# Side-chain replacements in a minibinder against TsaE

The target is the tRNA threonylcarbamoyladenosine biosynthesis protein TsaE from the Parcubacteria group.

Target sequence: MKTTSKSLLETERFVSRVLNQIKPSRGNSAAILALSGNLGSGKTAFTKILAKKLKITETVNSPTFVIMKKYLTHDSVFKTLIHIDAYRLDSPQELEKLGWLELLSNPKNLIVVEWAEKIVEILPDTALWICFEFVNENTRKLELRIKN

Starting binder: SEEEERLAELFEQVGDNRDEYGESIVELRDARARLAAAEAAGGRVTPEELADARETVREEEDFLVEDYANWQKVKAMYEAQKARVERLRRQ

Predicted starting complex, target first:
């Protein structure tokens, strides 16, 4: 699944397709969206649109300094959105101290990781990667990959 | 029950995936119309604009194929879960 997005509406369609793919296939552990791409490539905008689709009423911002935030949803499949920004992590073991394994074990969790390439070694093979490319001020490329 | 909850979730997902497929039909039609207009414009469009219109059609063609396949897959998952719930209700 790949798109060249020139508007928030096109990015919203991509988010809808991602959700339509992962909700029917949910298993016994958390669903993970691993976001990669440079600063300004659209990772946080994607996450805000995703949160809106999950009917989260809180303002969603990148948790760069606190590393992790949890949001209750009003979605029928994913009850909690866990937003992680790995940019400032020194090691993946810092996430383990925040209860990473417990989060992974809950199938009602949707975990979104910005800068996920920094923690590849603790991501399960089931993680879905979304690669973001900045093209110009109005244009981003987004690609969903099912393998790392 | 958990199995009945899963059946209700899948029923909703069938509808969502059908609606996405329906939208991809419209988007492909519109992308093809824009390409036809660009081709008819001759020198009034740049080679880059024509190439962009062609790429958009290719992207929408890929989405149409993917959205149809996803809808069919979710329908099959729903039917399997429905049969499972019916078997459990007889026990």
């Amino acid at each position: 699944m790949k798109t060249t997005s020139k508007s928030l509406l096109e990015t919203e369609r991509f988010v809808s397709r991602v959700l339509n793919q992962i909700k029917p296939s949910r298993g016994n552990s958390a669903a993970i969206l691993a976001l990669s791409g440079n600063l300004g490539s659209g990772k946080t905008a994607f996450t805000k649109i995703l949160a809106k689709k999950l009917k989260i009423t809180e303002t969603v911002n990148s948790p760069t300094f606190v590393i992790m935030k949890k949001y209750l949803t009003h979605d029928s499949v994913f009850k909690t959105l866990i937003h992680i920004d790995a940019y400032r992590l020194d090691s993946p073991q810092e996430l383990e101290k925040l209860g990473w394994l417990e989060l992974l074990s809950n199938p009602k969790n949707l975990i979104v990781v910005e800068w996920a390439e920094k923690i590849v070694e603790i991501l399960p093979d089931t993680a879905l990667w979304i690669c973001f490319e900045f093209v110009n001020e109005n244009t981003r490329k987004l690609e969903l990959r099912i393998k790392n | 029950s958990e199995e009945e909850e899963r059946l209700a979730e899948l029923f909703e997902q069938v509808g969502d995936n059908r609606d996405e497929y329906g939208e991809s039909i419209v988007e492909l039609r519109d992308a093809r119309a824009r390409l036809a207009a660009a081709e008819a414009a001759g020198g009034r469009v740049t080679p880059e604009e024509l190439a962009d219109a062609r790429e958009t059609v290719r992207e929408e063609e890929d989405f149409l194929v993917e959205d149809y396949a996803n809808w069919q897959k979710v329908k099959a998952m729903y039917e399997a879960q429905k049969a499972r719930v019916e078997r459990l209700r007889r026990q």

None of these binders has been made or tested; all structures and binding effects are predictions.

## Glu27Asp

Would one expect the Glu27Asp mutant to bind less well than the starting design?

Result: Yes, much weaker binding is expected.

Glu27, on the binder's first helix, forms a salt bridge with target Arg13. With aspartate, the binder cannot be placed reliably on the target. The charge is unchanged, so the shorter reach is probably at fault. The starting design remains the current lead.

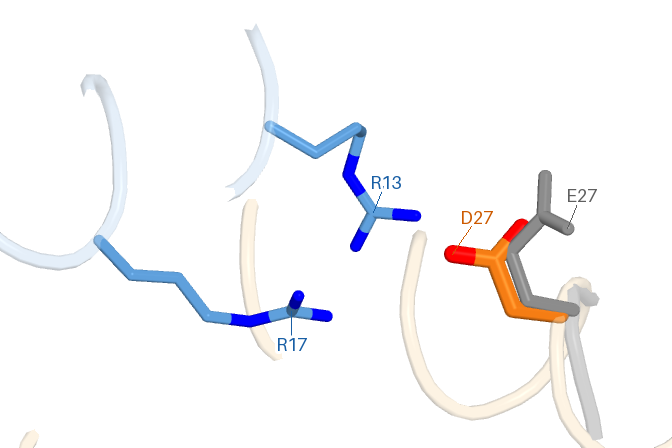
Glu27Asp overlaid on the earlier pose near target Arg13 and Arg17, with the old side chain gray, the new one orange and target residues blue. Dashes in these pictures mark polar contacts in a single prediction; only those that persist from model to model count as bonds in the text.

## Glu66Asp

Does Glu66Asp give better predicted affinity than the current lead has?

Result: No, predicted affinity is about equal.

On the binder's second helix, Glu66 only grazes target Met1, and aspartate makes no lasting contact. There seems to be little to lose here, and Glu66 stays.

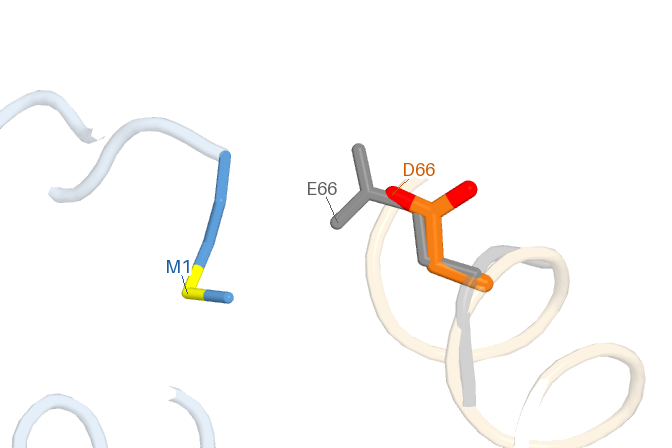
Glu66Asp beside target Met1.

## Gln13Trp

Does Gln13Trp improve modelled binding?

Result: No, it makes modelled binding far worse.

Gln13, on the binder's first helix, rests against target Lys23 and Pro24. Tryptophan leaves the binding arrangement uncertain, perhaps because its large ring does not fit.

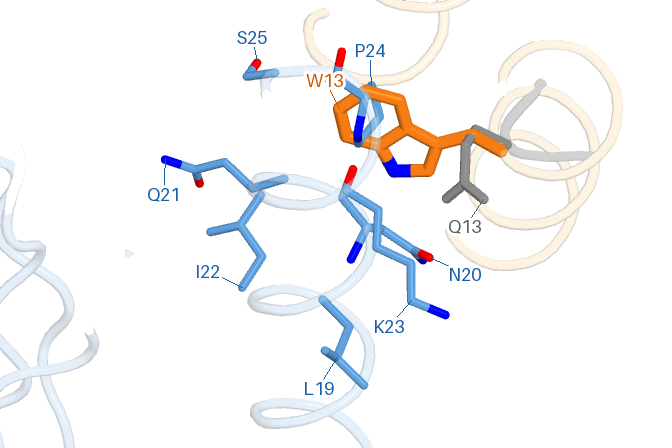
Gln13Trp overlaid on the earlier pose, alongside target Leu19 through Ser25.

## Leu10Gln and Glu27Arg

Should we expect Leu10Gln with Glu27Arg to weaken binding?

Result: Yes, far weaker binding is predicted.

In the current lead, Leu10 lies against target Pro24 and Glu27 pairs with target Arg13. The mutant finds no convincing placement. Making a nonpolar contact polar could hurt, as could facing one arginine with another, but the effects cannot be separated.

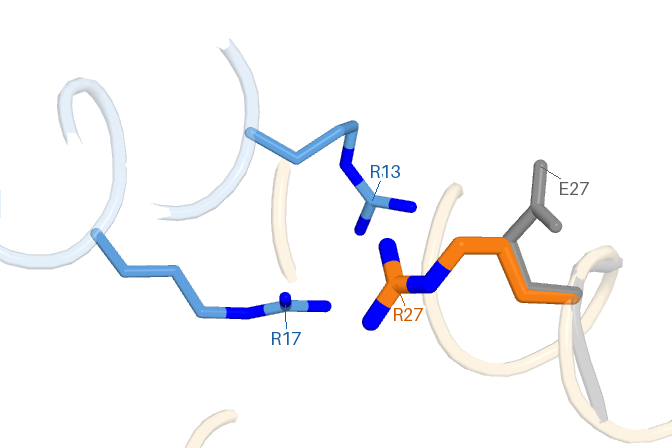
Glu27Arg overlaid on the earlier pose near target Arg13 and Arg17.

## Arg6Gln

Does Arg6Gln raise the predicted affinity?

Result: No, predicted affinity is much poorer.

Arg6, on the binder's first helix, hydrogen-bonds to the backbone of target Pro24 while sitting near the like charge of target Arg26. Glutamine removes that charge, yet the complex becomes uncertain. Arginine's reach to the backbone may outweigh any repulsion.

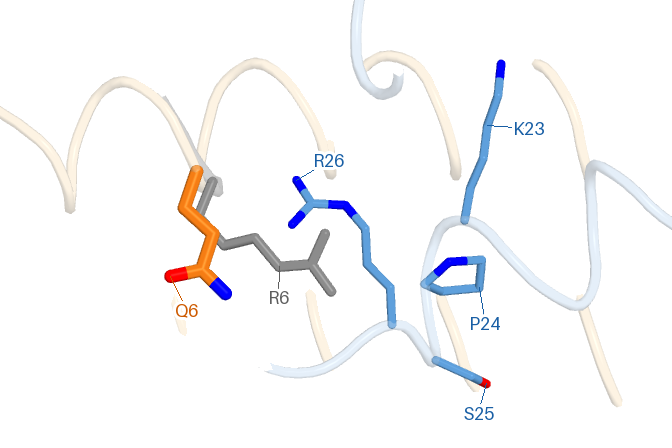
Arg6Gln beside target Lys23 through Arg26.

## Arg6Asp and Asp16Ser

Do Arg6Asp and Asp16Ser together improve computed binding?

Result: No, computed binding is worse.

Aspartate could in principle attract target Arg26, but it cannot donate binder Arg6's hydrogen bond. Asp16, on the same binder helix, only brushes target Asn20. The mutant has no dependable placement, so blaming position 6 is an inference, though one that agrees with Arg6Gln.

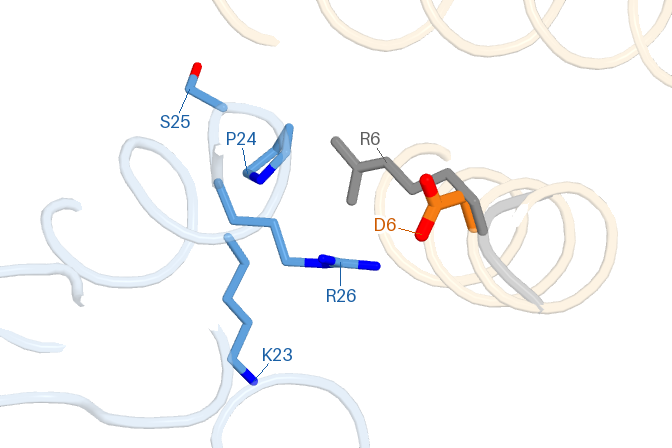
Arg6Asp overlaid on the earlier pose near target Pro24 and Arg26.

## Val74Phe

Is weaker binding predicted for Val74Phe than for the current lead?

Result: Yes, a large loss is predicted.

Val74, on the binder's second helix, nestles against target Pro24. With phenylalanine, no trustworthy arrangement emerges, suggesting that this spot suits a compact side chain.

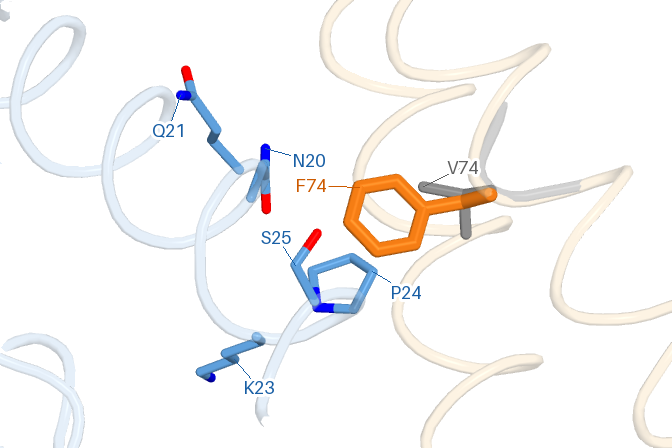
Val74Phe overlaid on the earlier pose near target Gln21 and Pro24.

## Phe63Trp

Does Phe63Trp give better predicted affinity than the current lead has?

Result: Yes, predicted affinity is far better.

Phe63, on the binder's second helix, contacts target Thr3 and Arg17. Tryptophan lies against target Met1, Phe14 and Arg17, and hydrogen-bonds to Thr3 and the Lys2 backbone. Binder Glu59 also settles against target Lys2, Thr3 and Thr4. A broader ring with a hydrogen-bond donor seems well suited to this meeting of strand and helix. This mutant becomes the current lead.

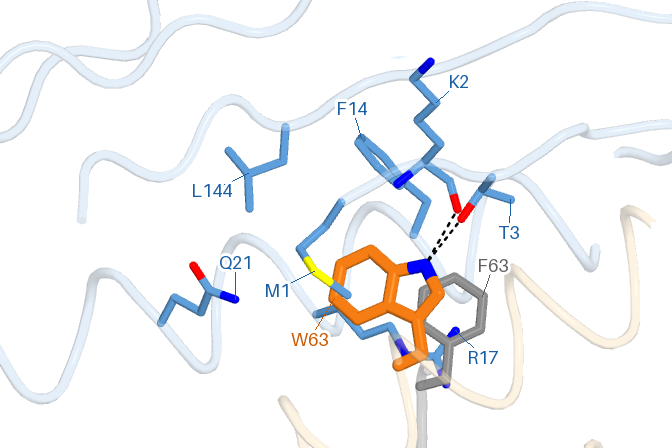
Phe63Trp among target Met1, Lys2, Thr3, Phe14 and Arg17.

## Asn17His and Glu20Tyr

Do Asn17His and Glu20Tyr improve modelled binding?

Result: No, modelled binding is much worse.

Both sit on the binder's first helix. Asn17 touches target Asn20, while histidine hydrogen-bonds to that residue's backbone and reaches target Pro24. Binder Glu20 forms salt bridges with target Arg13 and Arg17, plus hydrogen bonds, whereas tyrosine simply leans on target Ser16 and Asn20.

Contacts appear elsewhere, but binder Arg6, Glu9 and Gln13 all give some up. The missing salt bridges are a plausible cause, although this pair cannot establish that.

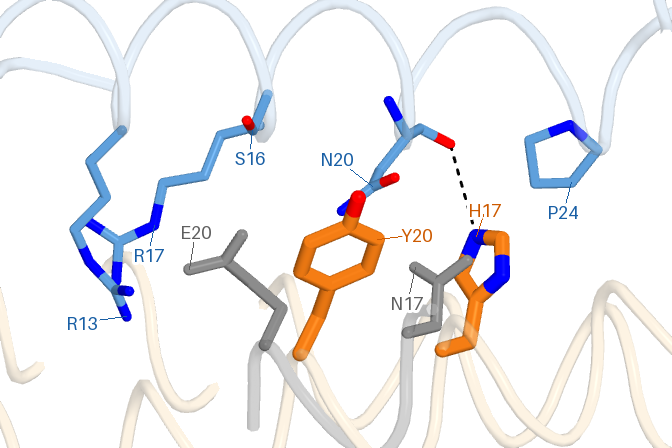
Asn17His and Glu20Tyr near target Arg13, Ser16, Arg17, Asn20 and Pro24.

## Glu12Leu

Is Glu12Leu expected to bind less well than the current lead?

Result: Yes, much weaker binding is expected.

Glu12, on the binder's first helix, hydrogen-bonds to Ser76 in a target loop. Leucine's side chain cannot do so, which may be why the mutant lacks a reliable placement.

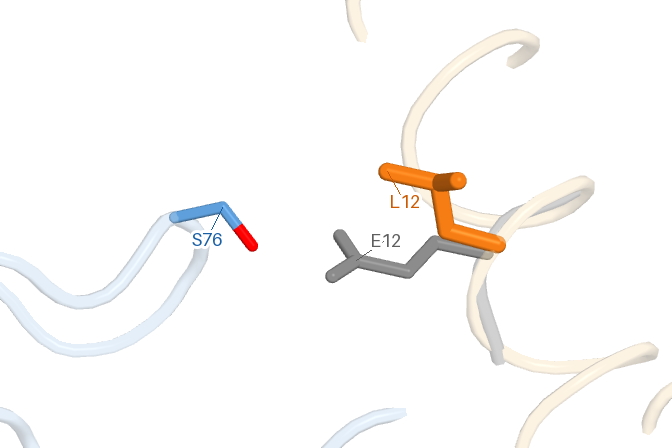
Glu12Leu overlaid on the earlier pose beside target Ser76.

## Gln13Ala

Does Gln13Ala raise the predicted affinity?

Result: Yes, predicted affinity is better.

Alanine gives up glutamine's contact with target Lys23 but keeps the one with Pro24. Binder Asn17 gains a hydrogen bond to the target's Asn20 backbone, and binder Asn70 meets target Gln21. Together with Gln13Trp, this suggests that a small residue lets the helices seat more closely. The replacement joins Phe63Trp in the current lead.

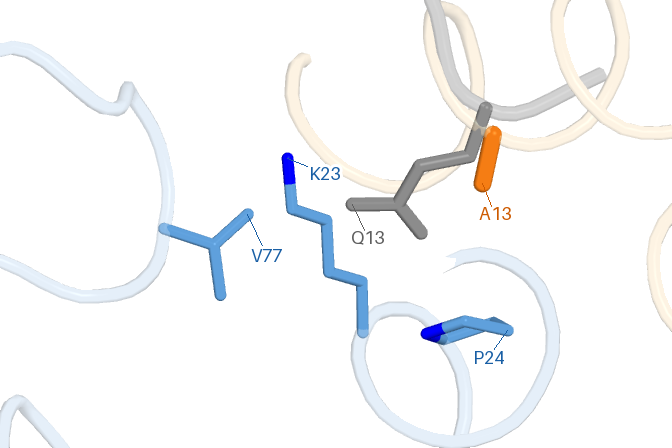
Gln13Ala near target Lys23, Pro24 and Val77.

## Asp62Arg and Glu66Trp

Do Asp62Arg and Glu66Trp improve computed binding?

Result: No, computed binding is far worse.

Position 62, on the binder's second helix, hardly reaches target Met1 before or after. Binder Glu66 by now rests on Met1, and tryptophan adds target Gln21 and Ile146. Despite this and other gains, binder Glu59 loses packing against target Lys2 and Thr4, and binder Glu20 loses a backbone hydrogen bond to target Arg13. Those losses may matter, as may removing two acids near a basic surface.

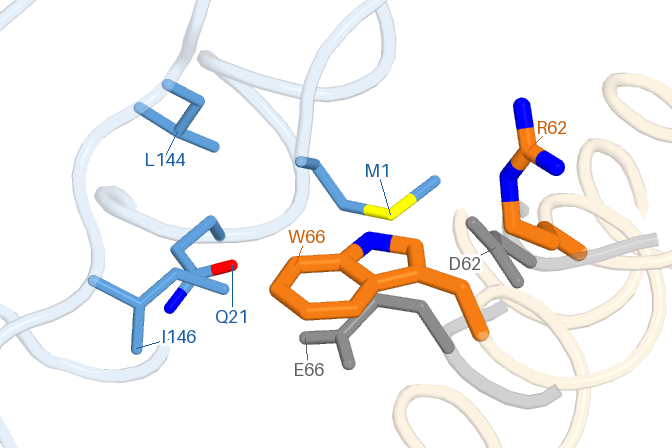
Asp62Arg and Glu66Trp near target Met1, Gln21 and Ile146.

## Glu20Tyr

Is weaker binding expected from Glu20Tyr alone?

Result: Yes, far weaker binding is predicted.

Tyrosine trades the salt bridges to target Arg13 and Arg17, and the hydrogen bond to target Asn20, for contact with Ser16. Binder Glu23 also loses its bridge to Arg13. Binder Ser24, Glu27 and Glu60 pick up contacts with the arginines, apparently without compensating. This points to glutamate as an anchor at position 20.

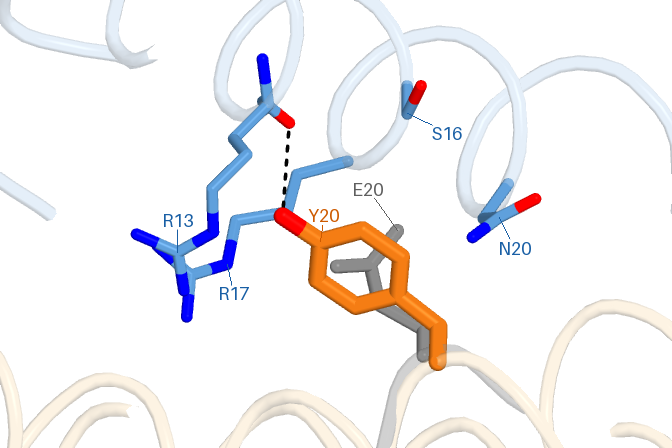
Glu20Tyr among target Arg13, Ser16, Arg17 and Asn20.

## Glu59Ile

Does Glu59Ile give better predicted affinity than the current lead has?

Result: No, predicted affinity is much poorer.

Glu59, on the binder's second helix, lies along the target strand from Lys2 to Thr4, hydrogen-bonding to Thr4's backbone and side chain. Isoleucine merely skims target Thr3. Binder Glu20, Glu60 and Trp63 lose polar contacts too. The strand appears to need a long, polar partner.

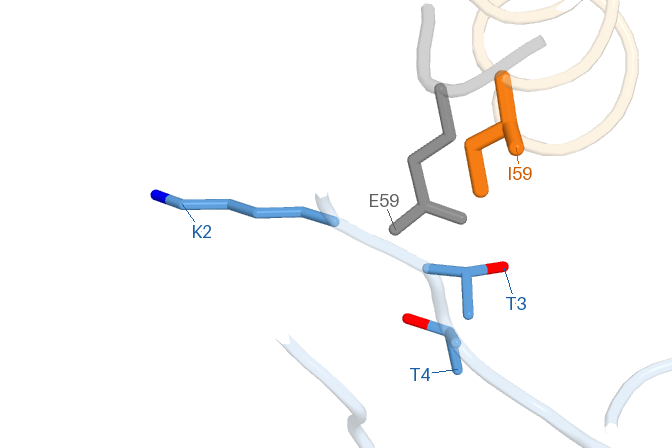
Glu59Ile beside target Lys2, Thr3 and Thr4.

## Asp16Asn and Asn70Trp

Do Asp16Asn and Asn70Trp improve modelled binding?

Result: Yes, modelled binding improves.

Binder position 16 only grazes target Asn20 either way. On the binder's second helix, Trp70 keeps asparagine's contact with target Gln21, extends to Pro24 and hydrogen-bonds to the Asn20 backbone. Binder Arg6 and Glu27 gain packing as well. The contacts hint at the tryptophan, but neither replacement is tried alone. Both enter the current lead.

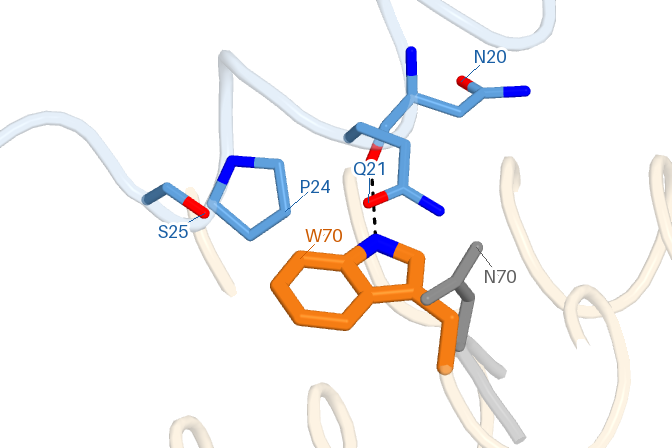
Asn70Trp near target Asn20, Gln21 and Pro24.

## Leu10Ala

Should we expect Leu10Ala to weaken binding?

Result: No, comparable binding is expected.

Alanine loses leucine's contact with target Pro24. Binder Arg6 exchanges hydrogen bonds to the backbone of target Lys23 and Pro24 for one to Gly27, and binder Trp63 reaches target Leu144. These adjustments may offset the loss. The current lead keeps Leu10.

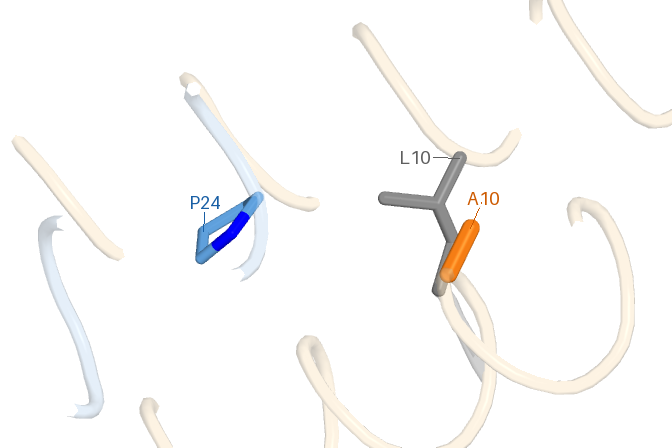
Leu10Ala beside target Pro24.

## The design with Gln13Ala, Asp16Asn, Phe63Trp and Asn70Trp

The best design carries these four replacements. It is predicted to bind far better than the starting binder, and its interface is modelled with confidence.

Final sequence: SEEEERLAELFEAVGNNRDEYGESIVELRDARARLAAAEAAGGRVTPEELADARETVREEEDWLVEDYAWWQKVKAMYEAQKARVERLRRQ

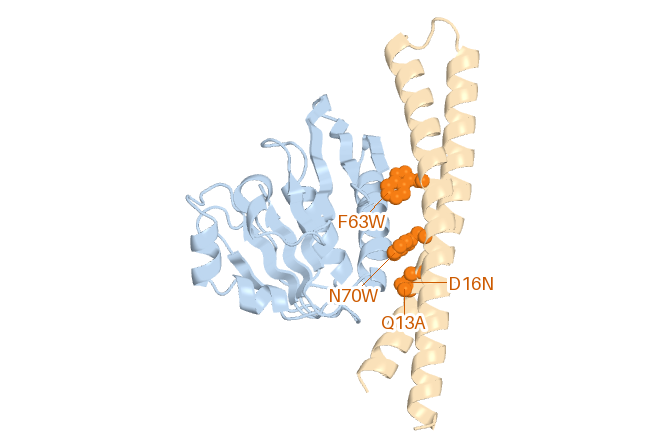
The final complex, with the target pale blue, the binder pale orange and the replaced side chains as orange spheres.

## What this target wants from a binder

The predictions favor acidic side chains facing target Arg13 and Arg17: binder Glu20, accompanied by Glu23, Glu27, Glu60 and Asp67. At the target's first strand, they favor tryptophan at binder position 63 and a hydrogen-bonding glutamate at 59.

Around target Pro24, they favor small residues at binder positions 13 and 74, and arginine at 6 to reach the backbone. Binder Trp70 does well here when introduced with Asn16, while Leu10 can shrink to alanine. Binder Glu12 supplies a polar partner for target Ser76.

The changes to avoid, by these predictions, are large rings at binder positions 13 and 74, removing Arg6, shortening Glu27, and exchanging the glutamates at 12, 20 or 59 for largely nonpolar side chains.